User: The target is acetolactate synthase from Chryseobacterium.

Target sequence: MKTEHKEYTITAYTEDYFGLISRINAIFSRRRISIQTFHVGPSETETVKKFIIVIRETEESVQKITRQMEKQVDVLEVHYHKNPHFTAMEYAS

Starting antibody Fv, each chain numbered sequentially: VH: EVQLVESGGGLVQPGGSLRLSCAASGFTISNYHMNWVRQAPGKGLEWVSYINRSNGKKYYADSVKGRFTISRDNAKNSLYLQMNSLRAEDTAVYYCARQETDPYGPRLIDNFEYWGQGTLVTVSS VL: DIVMTQSPLSLPVTPGEPASISCRSSQSLLDNDGDTYLDWYLQKPGQSPQLLIYLASNRDSGVPDRFSGSGSGTDFTLKISRVEAEDVGVYYCMQSDDFYTFGQGTRLEIK

Predicted starting complex, target first:
């Protein structure tokens, strides 16, 4: 059975603190997931950072990553969506 | 002193409902992710449910999904488990457990340092 | 779900002798920096579980140094260098990589 990888955008909002970016990166690097795009910037709330992270994975993997972000990084909000313009590639699992 | 005290267990018939409570003292419950873990008599531990401290998202083990609801009342510093459509296999001691994380430390900690004494739920005809 | 399998399920030990408990996960829990989402708990008779080892190899505060944890990936071991009477109880491994799953437990008893 082959697993289908698609492109997902993860959006997360977190309180800013020293080491925040490094901790978020650790969630992905520990699972050997290559980040396609990593953006961090301001949100509408001055003390809250907005992260936009693009990866190419199975949906099951993305769901696991977002749950880990909630548990380990103490995000205020996290959600994801599938990018409509990415052609899926099939990989053996 | 951190303490967790479960209550609300008892005998109930299959198909029935119970609401478990976990009163927290020595800490503010809304500062921690909280969990329910159960143990059938003579059996091992099984994680049941989780509630996120920040966004209130709830997750459940497949064995209870759709039947159990975790909640908390920050004003009462208490955690709850509403159990509906109870089955014989739900017979267990139910523990509430405080999830330990260290979001500012060098390590990704995720474990249960503090547990209550448990409350027994018996589902029997 | 990640399934955790312990062996042995029953472990009779003579006091003063070593003991070793194995835990295997159905999926790799590997972490590139050596911190693995695998914990060990002890439940003494009549008590709630207590944390012994976190992140595969780190002793919790107050845990005697005769307890040690090791392993990575899918295979993990808890060792007790010299078993004492107070070590009696059921030992559980737990993964925290995707919520939580416990092993079946290993009952340690004094022969």
């Amino acid at each position: 059975m082959k697993t289908e990888h698609k492109e997902y955008t993860i959006t997360a909002y977190t309180e800013d603190y020293f080491g925040l970016i490094s901790r978020i990166n650790a969630i992905f690097s520990r699972r050997r997931i290559s980040i396609q795009t990593f953006h961090v910037g301001p949100s509408e709330t001055e003390t809250v950072k907005k992260f936009i992270i693009v990866i190419r994975e199975t949906e099951e993997s993305v769901q696991k990553i977002t749950r880990q972000m909630e548990k380990q990084v103490d995000v205020l909000e996290v959600h994801y969506h599938k990018n409509p313009h990415f052609t899926a590639m099939e990989y053996a699992s | 002193e951190v303490q967790l005290v479960e209550s609300g267990g008892g005998l109930v018939q299959p198909g029935g409902s119970l609401r478990l409570s976990c009163a927290a003292s020595g800490f503010t419950i809304s500062n921690y992710h909280m969990n329910w873990v159960r143990q059938a008599p003579g059996k091992g531990l099984e994680w049941v449910s989780y509630i996120n401290r920040s966004n209130g998202k709830k997750y459940y083990a497949d064995s209870v999904k759709g039947r159990f609801t975790i909640s908390r009342d920050n004003a009462k510093n208490s955690l709850y488990l509403q159990m509906n459509s109870l089955r014989a296999e739900d017979t267990a001691v139910y523990y509430c457990a405080r999830q330990e994380t260290d979001p500012y430390g060098p390590r990704l900690i995720d474990n249960f340092e503090y547990w209550g004494q448990g409350t027994l739920v018996t589902v029997s005809s | 779900d990640i399934v955790m399998t312990q062996s042995p399920l029953s472990l009779p030990v003579t006091p003063g002798e070593p003991a070793s408990i194995s835990c295997r996960s159905s999926q790799s829990l590997l972490d590139n920096d050596g911190d693995t989402y695998l914990d060990w708990y002890l439940q003494k008779p009549g008590q709630s579980p207590q944390l012994l080892i976190y992140l595969a190899s780190n002793r919790d505060s107050g845990v005697p140094d005769r307890f040690s944890g090791s392993g990575s990936g899918t295979d993990f071991t808890l060792k007790i260098s010299r078993v004492e009477a107070e070590d009696v109880g059921v030992y559980y491994c737990m993964q925290s990589d995707d919520f939580y799953t416990f092993g079946q437990g290993t009952r340690l008893e004094i022969k």

Expert: Every structure and binding outcome here is predicted, not measured.

User: I'm thinking about heavy S54V/light S96R. Worth it?

Expert: Probably not; binding is predicted to fall. Heavy S54 hydrogen-bonds to target D74, and the light S96 backbone to target Q68 and K71. The variant has no reliable pose, though arginine near K71 may be repelled. The starting design remains the template.

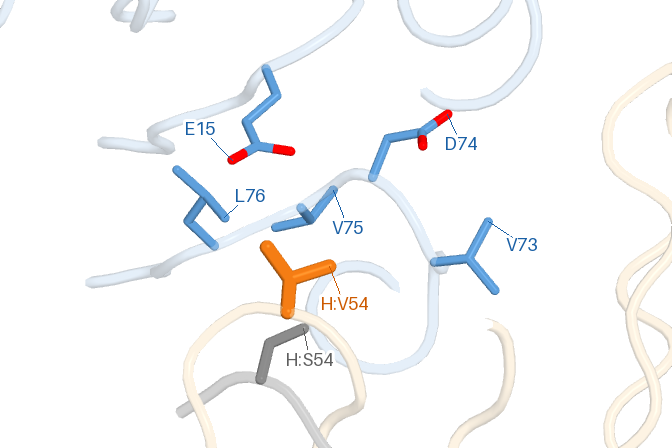
Heavy S54V near target D74 and L76, with the old side chain gray, the new one orange and target residues blue. Dashes in these pictures mark polar contacts in a single prediction; the discussion ignores those that don't recur across predictions.

User: Would light D35R/D97W make a stronger or weaker binder?

Expert: Much weaker, by prediction. Light D35 only grazes target R30, but light D97 in CDR-L3 forms salt bridges with target R31 and K64. The new contacts are uncertain; removing two acids beside a basic surface is the likely cost.

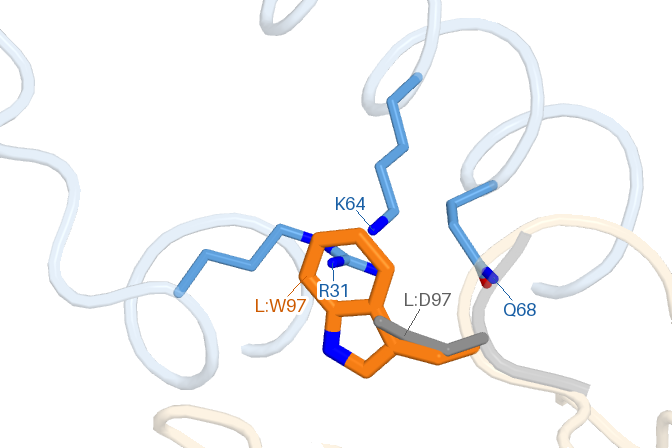
Light D97W, overlaid on the template's pose, with target R31, K64 and Q68.

User: Does heavy L108Q/light F99Y do anything to binding?

Expert: Yes, it is predicted to weaken it. Heavy L108 rests against target R30 and Q72, and light F99 against target R67 and K71. Added polarity may spoil packing along those side chains' carbon stems, but the variant cannot be placed reliably.

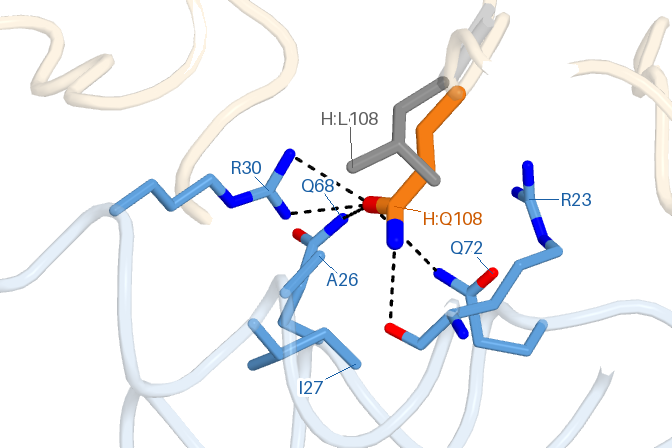
Heavy L108Q with target R23, A26, I27, R30 and Q72.

User: What is the expected outcome of heavy P103V/light Y37L?

Expert: Likely improved, and this becomes the template. In CDR-H3, V103 keeps proline's backbone hydrogen bond to target R23, loses the one to Y17 and adds nonpolar contact with V73. Light L37 settles against target R30, which tyrosine only brushed. Heavy R53 also switches its salt bridge from target D74 to E15. Either substitution could supply the gain.

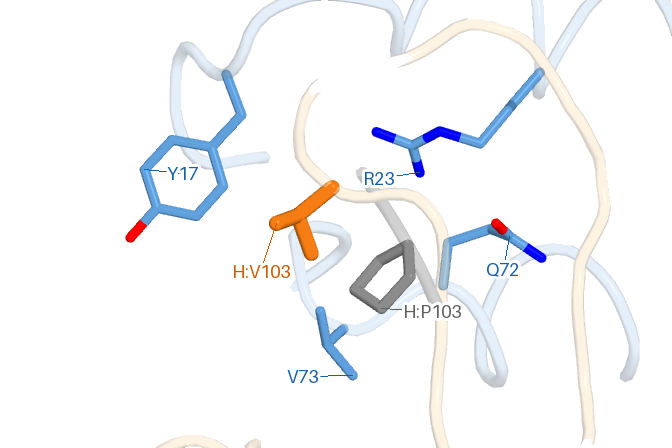
Heavy P103V with target Y17, R23, Q72 and V73.

User: Does the antibody bind better with heavy R53V/S54V?

Expert: No, it is predicted to bind worse. Heavy position 54 touches target L76 either way, but V53 loses arginine's salt bridge to target E15 and its hydrogen bond and packing with V73. Valine's short, uncharged side chain plausibly explains that loss.

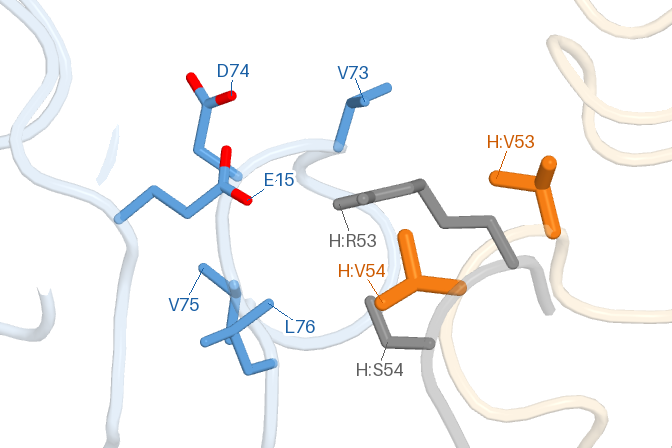
Heavy R53V/S54V with target E15, V73 and L76.

User: Is heavy L108V/light Y100F an upgrade or a downgrade?

Expert: A large predicted downgrade. Heavy L108 lies along a target helix at R23, A26, I27 and R30, while light Y100 touches and hydrogen-bonds to target K71. No dependable pose emerges, but valine's shorter reach and the missing tyrosine hydroxyl could both matter.

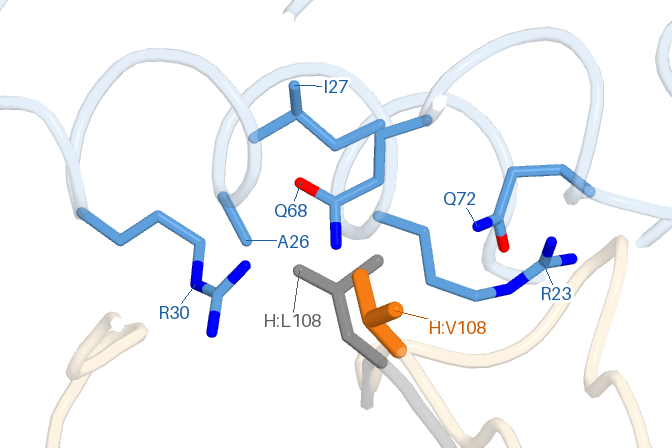
Heavy L108V, overlaid on the template's pose, with target R23, A26, I27 and R30.

User: Is heavy S54Y/light T36A worth making?

Expert: Probably, yes. A gain is predicted, and both substitutions join the template. Heavy Y54 contacts target L76 as serine did, perhaps offering it more nonpolar surface. Light position 36 has no lasting contact before or after, though an indirect effect is possible. Heavy N55 gains a hydrogen bond to the target L76 backbone, and light D97 a salt bridge to target R31.

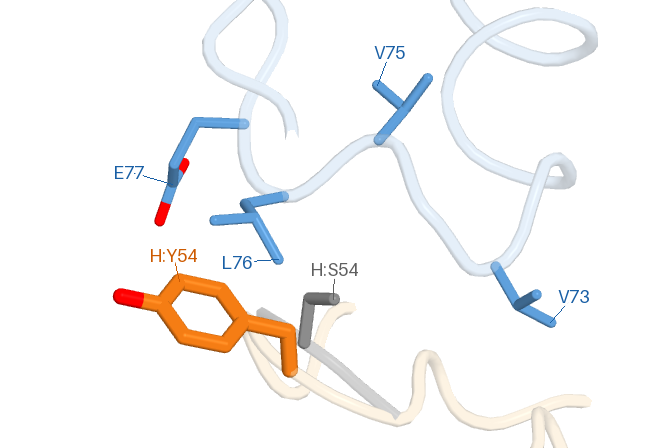
Heavy S54Y with target V73, V75, L76 and E77.

User: With heavy R53V/light F99W, would you call the binder stronger or weaker?

Expert: Far weaker, as modelled. Light W99 keeps contact with target R67 and adds K71, but light Y100 loses its packing there. Heavy V53 again gives up target E15 and V73, a plausible cause, although the bulkier tryptophan may contribute.

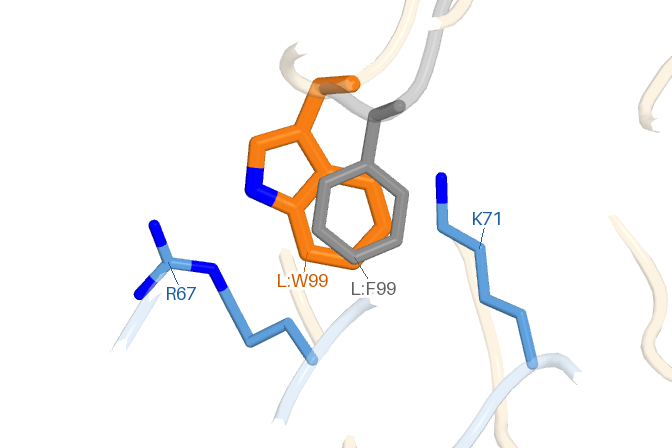
Light F99W with target R67 and K71.

User: Does heavy N55R/P106V affect binding at all?

Expert: Yes, it is expected to weaken it. Heavy R55 trades a hydrogen bond to the target L76 backbone for a salt bridge with E77. Heavy V106 meets target S22, which proline hardly reached. These reasonable-looking contacts do not explain the decline.

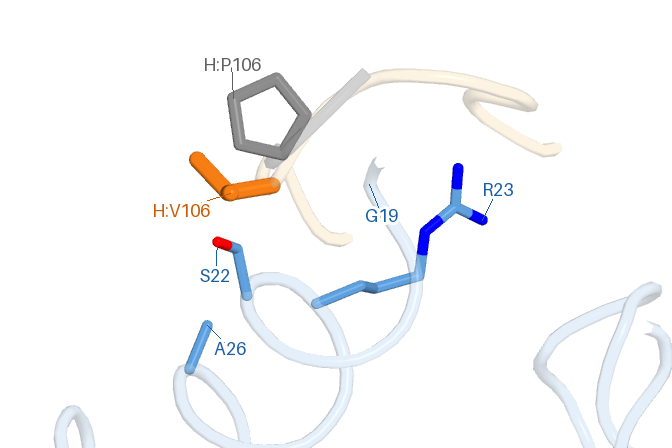
Heavy P106V with target G19, S22, R23 and A26.

User: How should heavy R107Y/light L37E compare with the template?

Expert: Likely much impaired. Heavy Y107 loses arginine's faint contact with target R23, and light E37 replaces packing against target R30 with a salt bridge. Elsewhere, heavy Q99 and T101 let go of target K71 and V73, so a disturbed CDR-H3 may outweigh the new charge pairing.

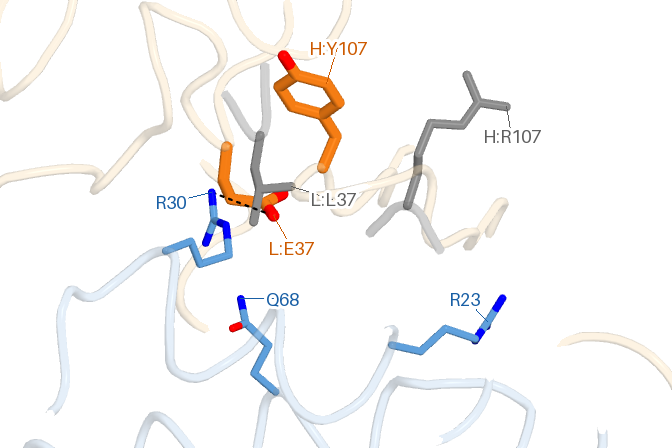
Heavy R107Y/light L37E with target R23, R30 and Q68.

User: Is binding better with heavy H33W/light D97R?

Expert: No, it is predicted to be far worse. Heavy H33 in CDR-H1 hydrogen-bonds to the backbone of target E70 and K71, and light D97 pairs with target R30 and R31. Without a trustworthy pose, crowding by tryptophan and repulsion between arginines remain inferences.

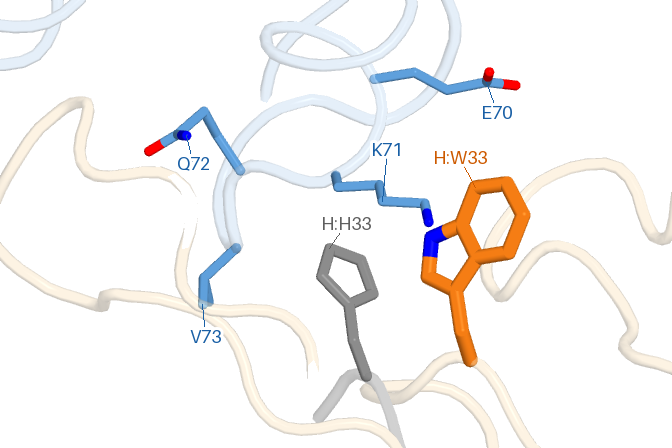
Heavy H33W with target E70, K71, Q72 and V73.

User: Upgrade or downgrade for heavy Y54F/Q99Y?

Expert: A predicted downgrade. Heavy F54 still touches target L76, and heavy Y99 keeps glutamine's bond to the target K71 backbone while adding packing against K71 and V73. However, heavy H33 and N55 lose their bonds to the target backbone, which may offset the added contact.

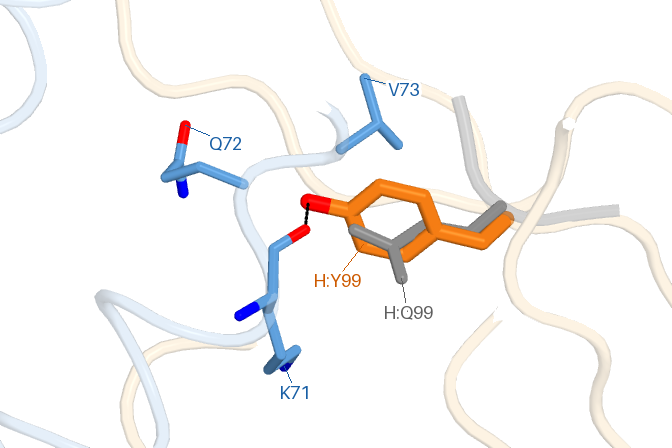
Heavy Q99Y with target K71, Q72 and V73.

User: I'm considering heavy R53F/light L30N. Worth it?

Expert: Probably not; weaker binding is predicted. Heavy F53 leans on target V73 but cannot reproduce arginine's hydrogen bond there or its salt bridge with E15. Light N30 exchanges packing against target R30 and R31 for a backbone hydrogen bond to R30. The result again suggests that heavy R53 matters.

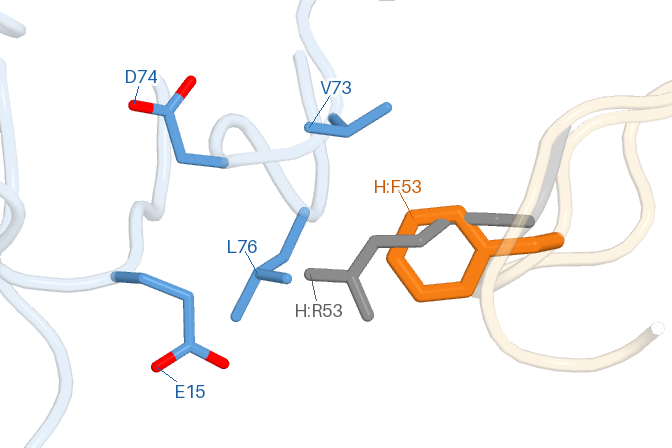
Heavy R53F with target E15, V73, D74 and L76.

User: Would heavy Y104R/P106N be stronger or weaker?

Expert: Much weaker, according to the prediction. Heavy Y104 lies against target Y17, and heavy P106 skims target G19, S22 and R23. Neither replacement holds a steady contact. Losing aromatic packing and proline's rigidity may both hurt CDR-H3.

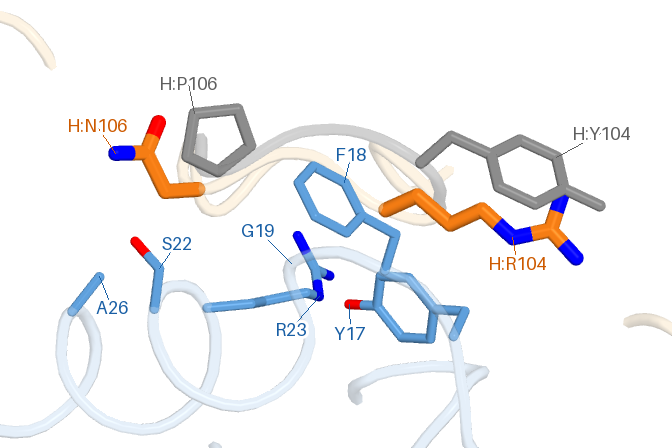
Heavy Y104R/P106N with target Y17, G19, S22 and R23.

User: Does heavy N52L/light L30G change binding?

Expert: Yes, it is predicted to strengthen it, and both are carried forward. Heavy L52 in CDR-H2 packs against target E70 instead of hydrogen-bonding to its backbone. Light G30 gives up leucine's packing against target R30 and R31, while light D31 gains a salt bridge to target R32 and light Y100 regains its hydrogen bond to target K71. Glycine may let CDR-L1 adjust, but the two substitutions' effects cannot be separated.

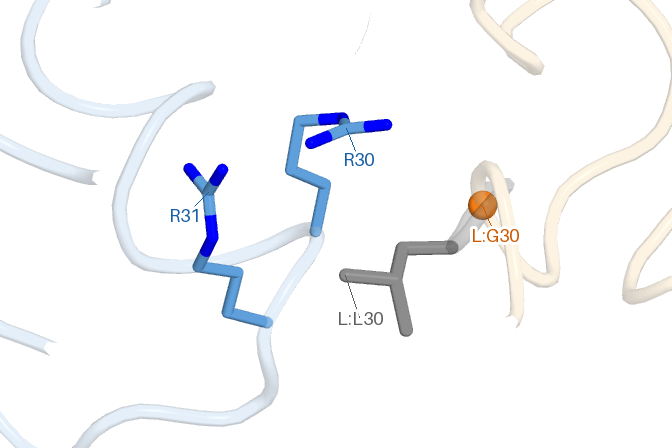
Light L30G with target R30 and R31.

User: Which design is best overall?

Expert: The one with heavy N52L/S54Y/P103V and light L30G/T36A/Y37L. Its predicted binding is far better than the starting design's, with moderate confidence in the interface.

Final sequence: VH: EVQLVESGGGLVQPGGSLRLSCAASGFTISNYHMNWVRQAPGKGLEWVSYILRYNGKKYYADSVKGRFTISRDNAKNSLYLQMNSLRAEDTAVYYCARQETDVYGPRLIDNFEYWGQGTLVTVSS VL: DIVMTQSPLSLPVTPGEPASISCRSSQSLGDNDGDALLDWYLQKPGQSPQLLIYLASNRDSGVPDRFSGSGSGTDFTLKISRVEAEDVGVYYCMQSDDFYTFGQGTRLEIK

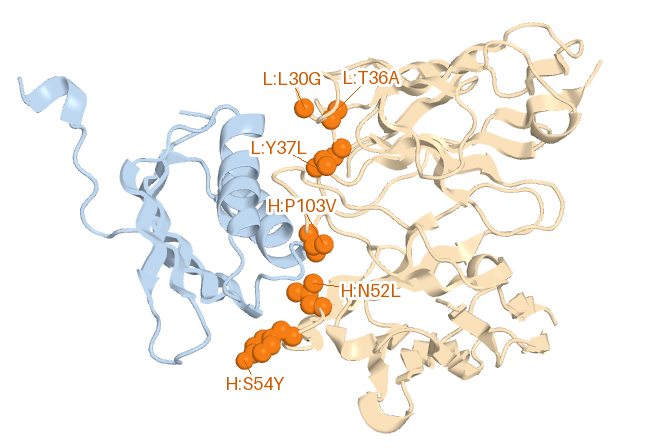
The final complex, with the target pale blue, the binder pale orange and side chains that differ from the start as orange spheres.

User: What does this target want from a binder?

Expert: The predictions favor acids facing its basic helices: light D31 at target R32, light D97 at R30 and R31, light D98 at R67, and heavy D110 at K71. Its acidic E15 and E70 take positive partners, heavy R53 and K57.

They also favor nonpolar packing, with heavy L108 on target R23, A26 and I27, heavy L52 on E70, and light L37 on R30. Aromatic rings suit heavy Y54 at target L76, light F99 at R67 and light Y100 at K71, while heavy H33 and Q99 supply hydrogen bonds to the target backbone around K71.

They disfavor designs that remove the charge of heavy R53 or light D97, shorten heavy L108 or make it polar, enlarge heavy H33 or Q99, or replace heavy P106. A new salt bridge is no guarantee of improvement. Because the substitutions come in pairs, each single-position preference is an inference.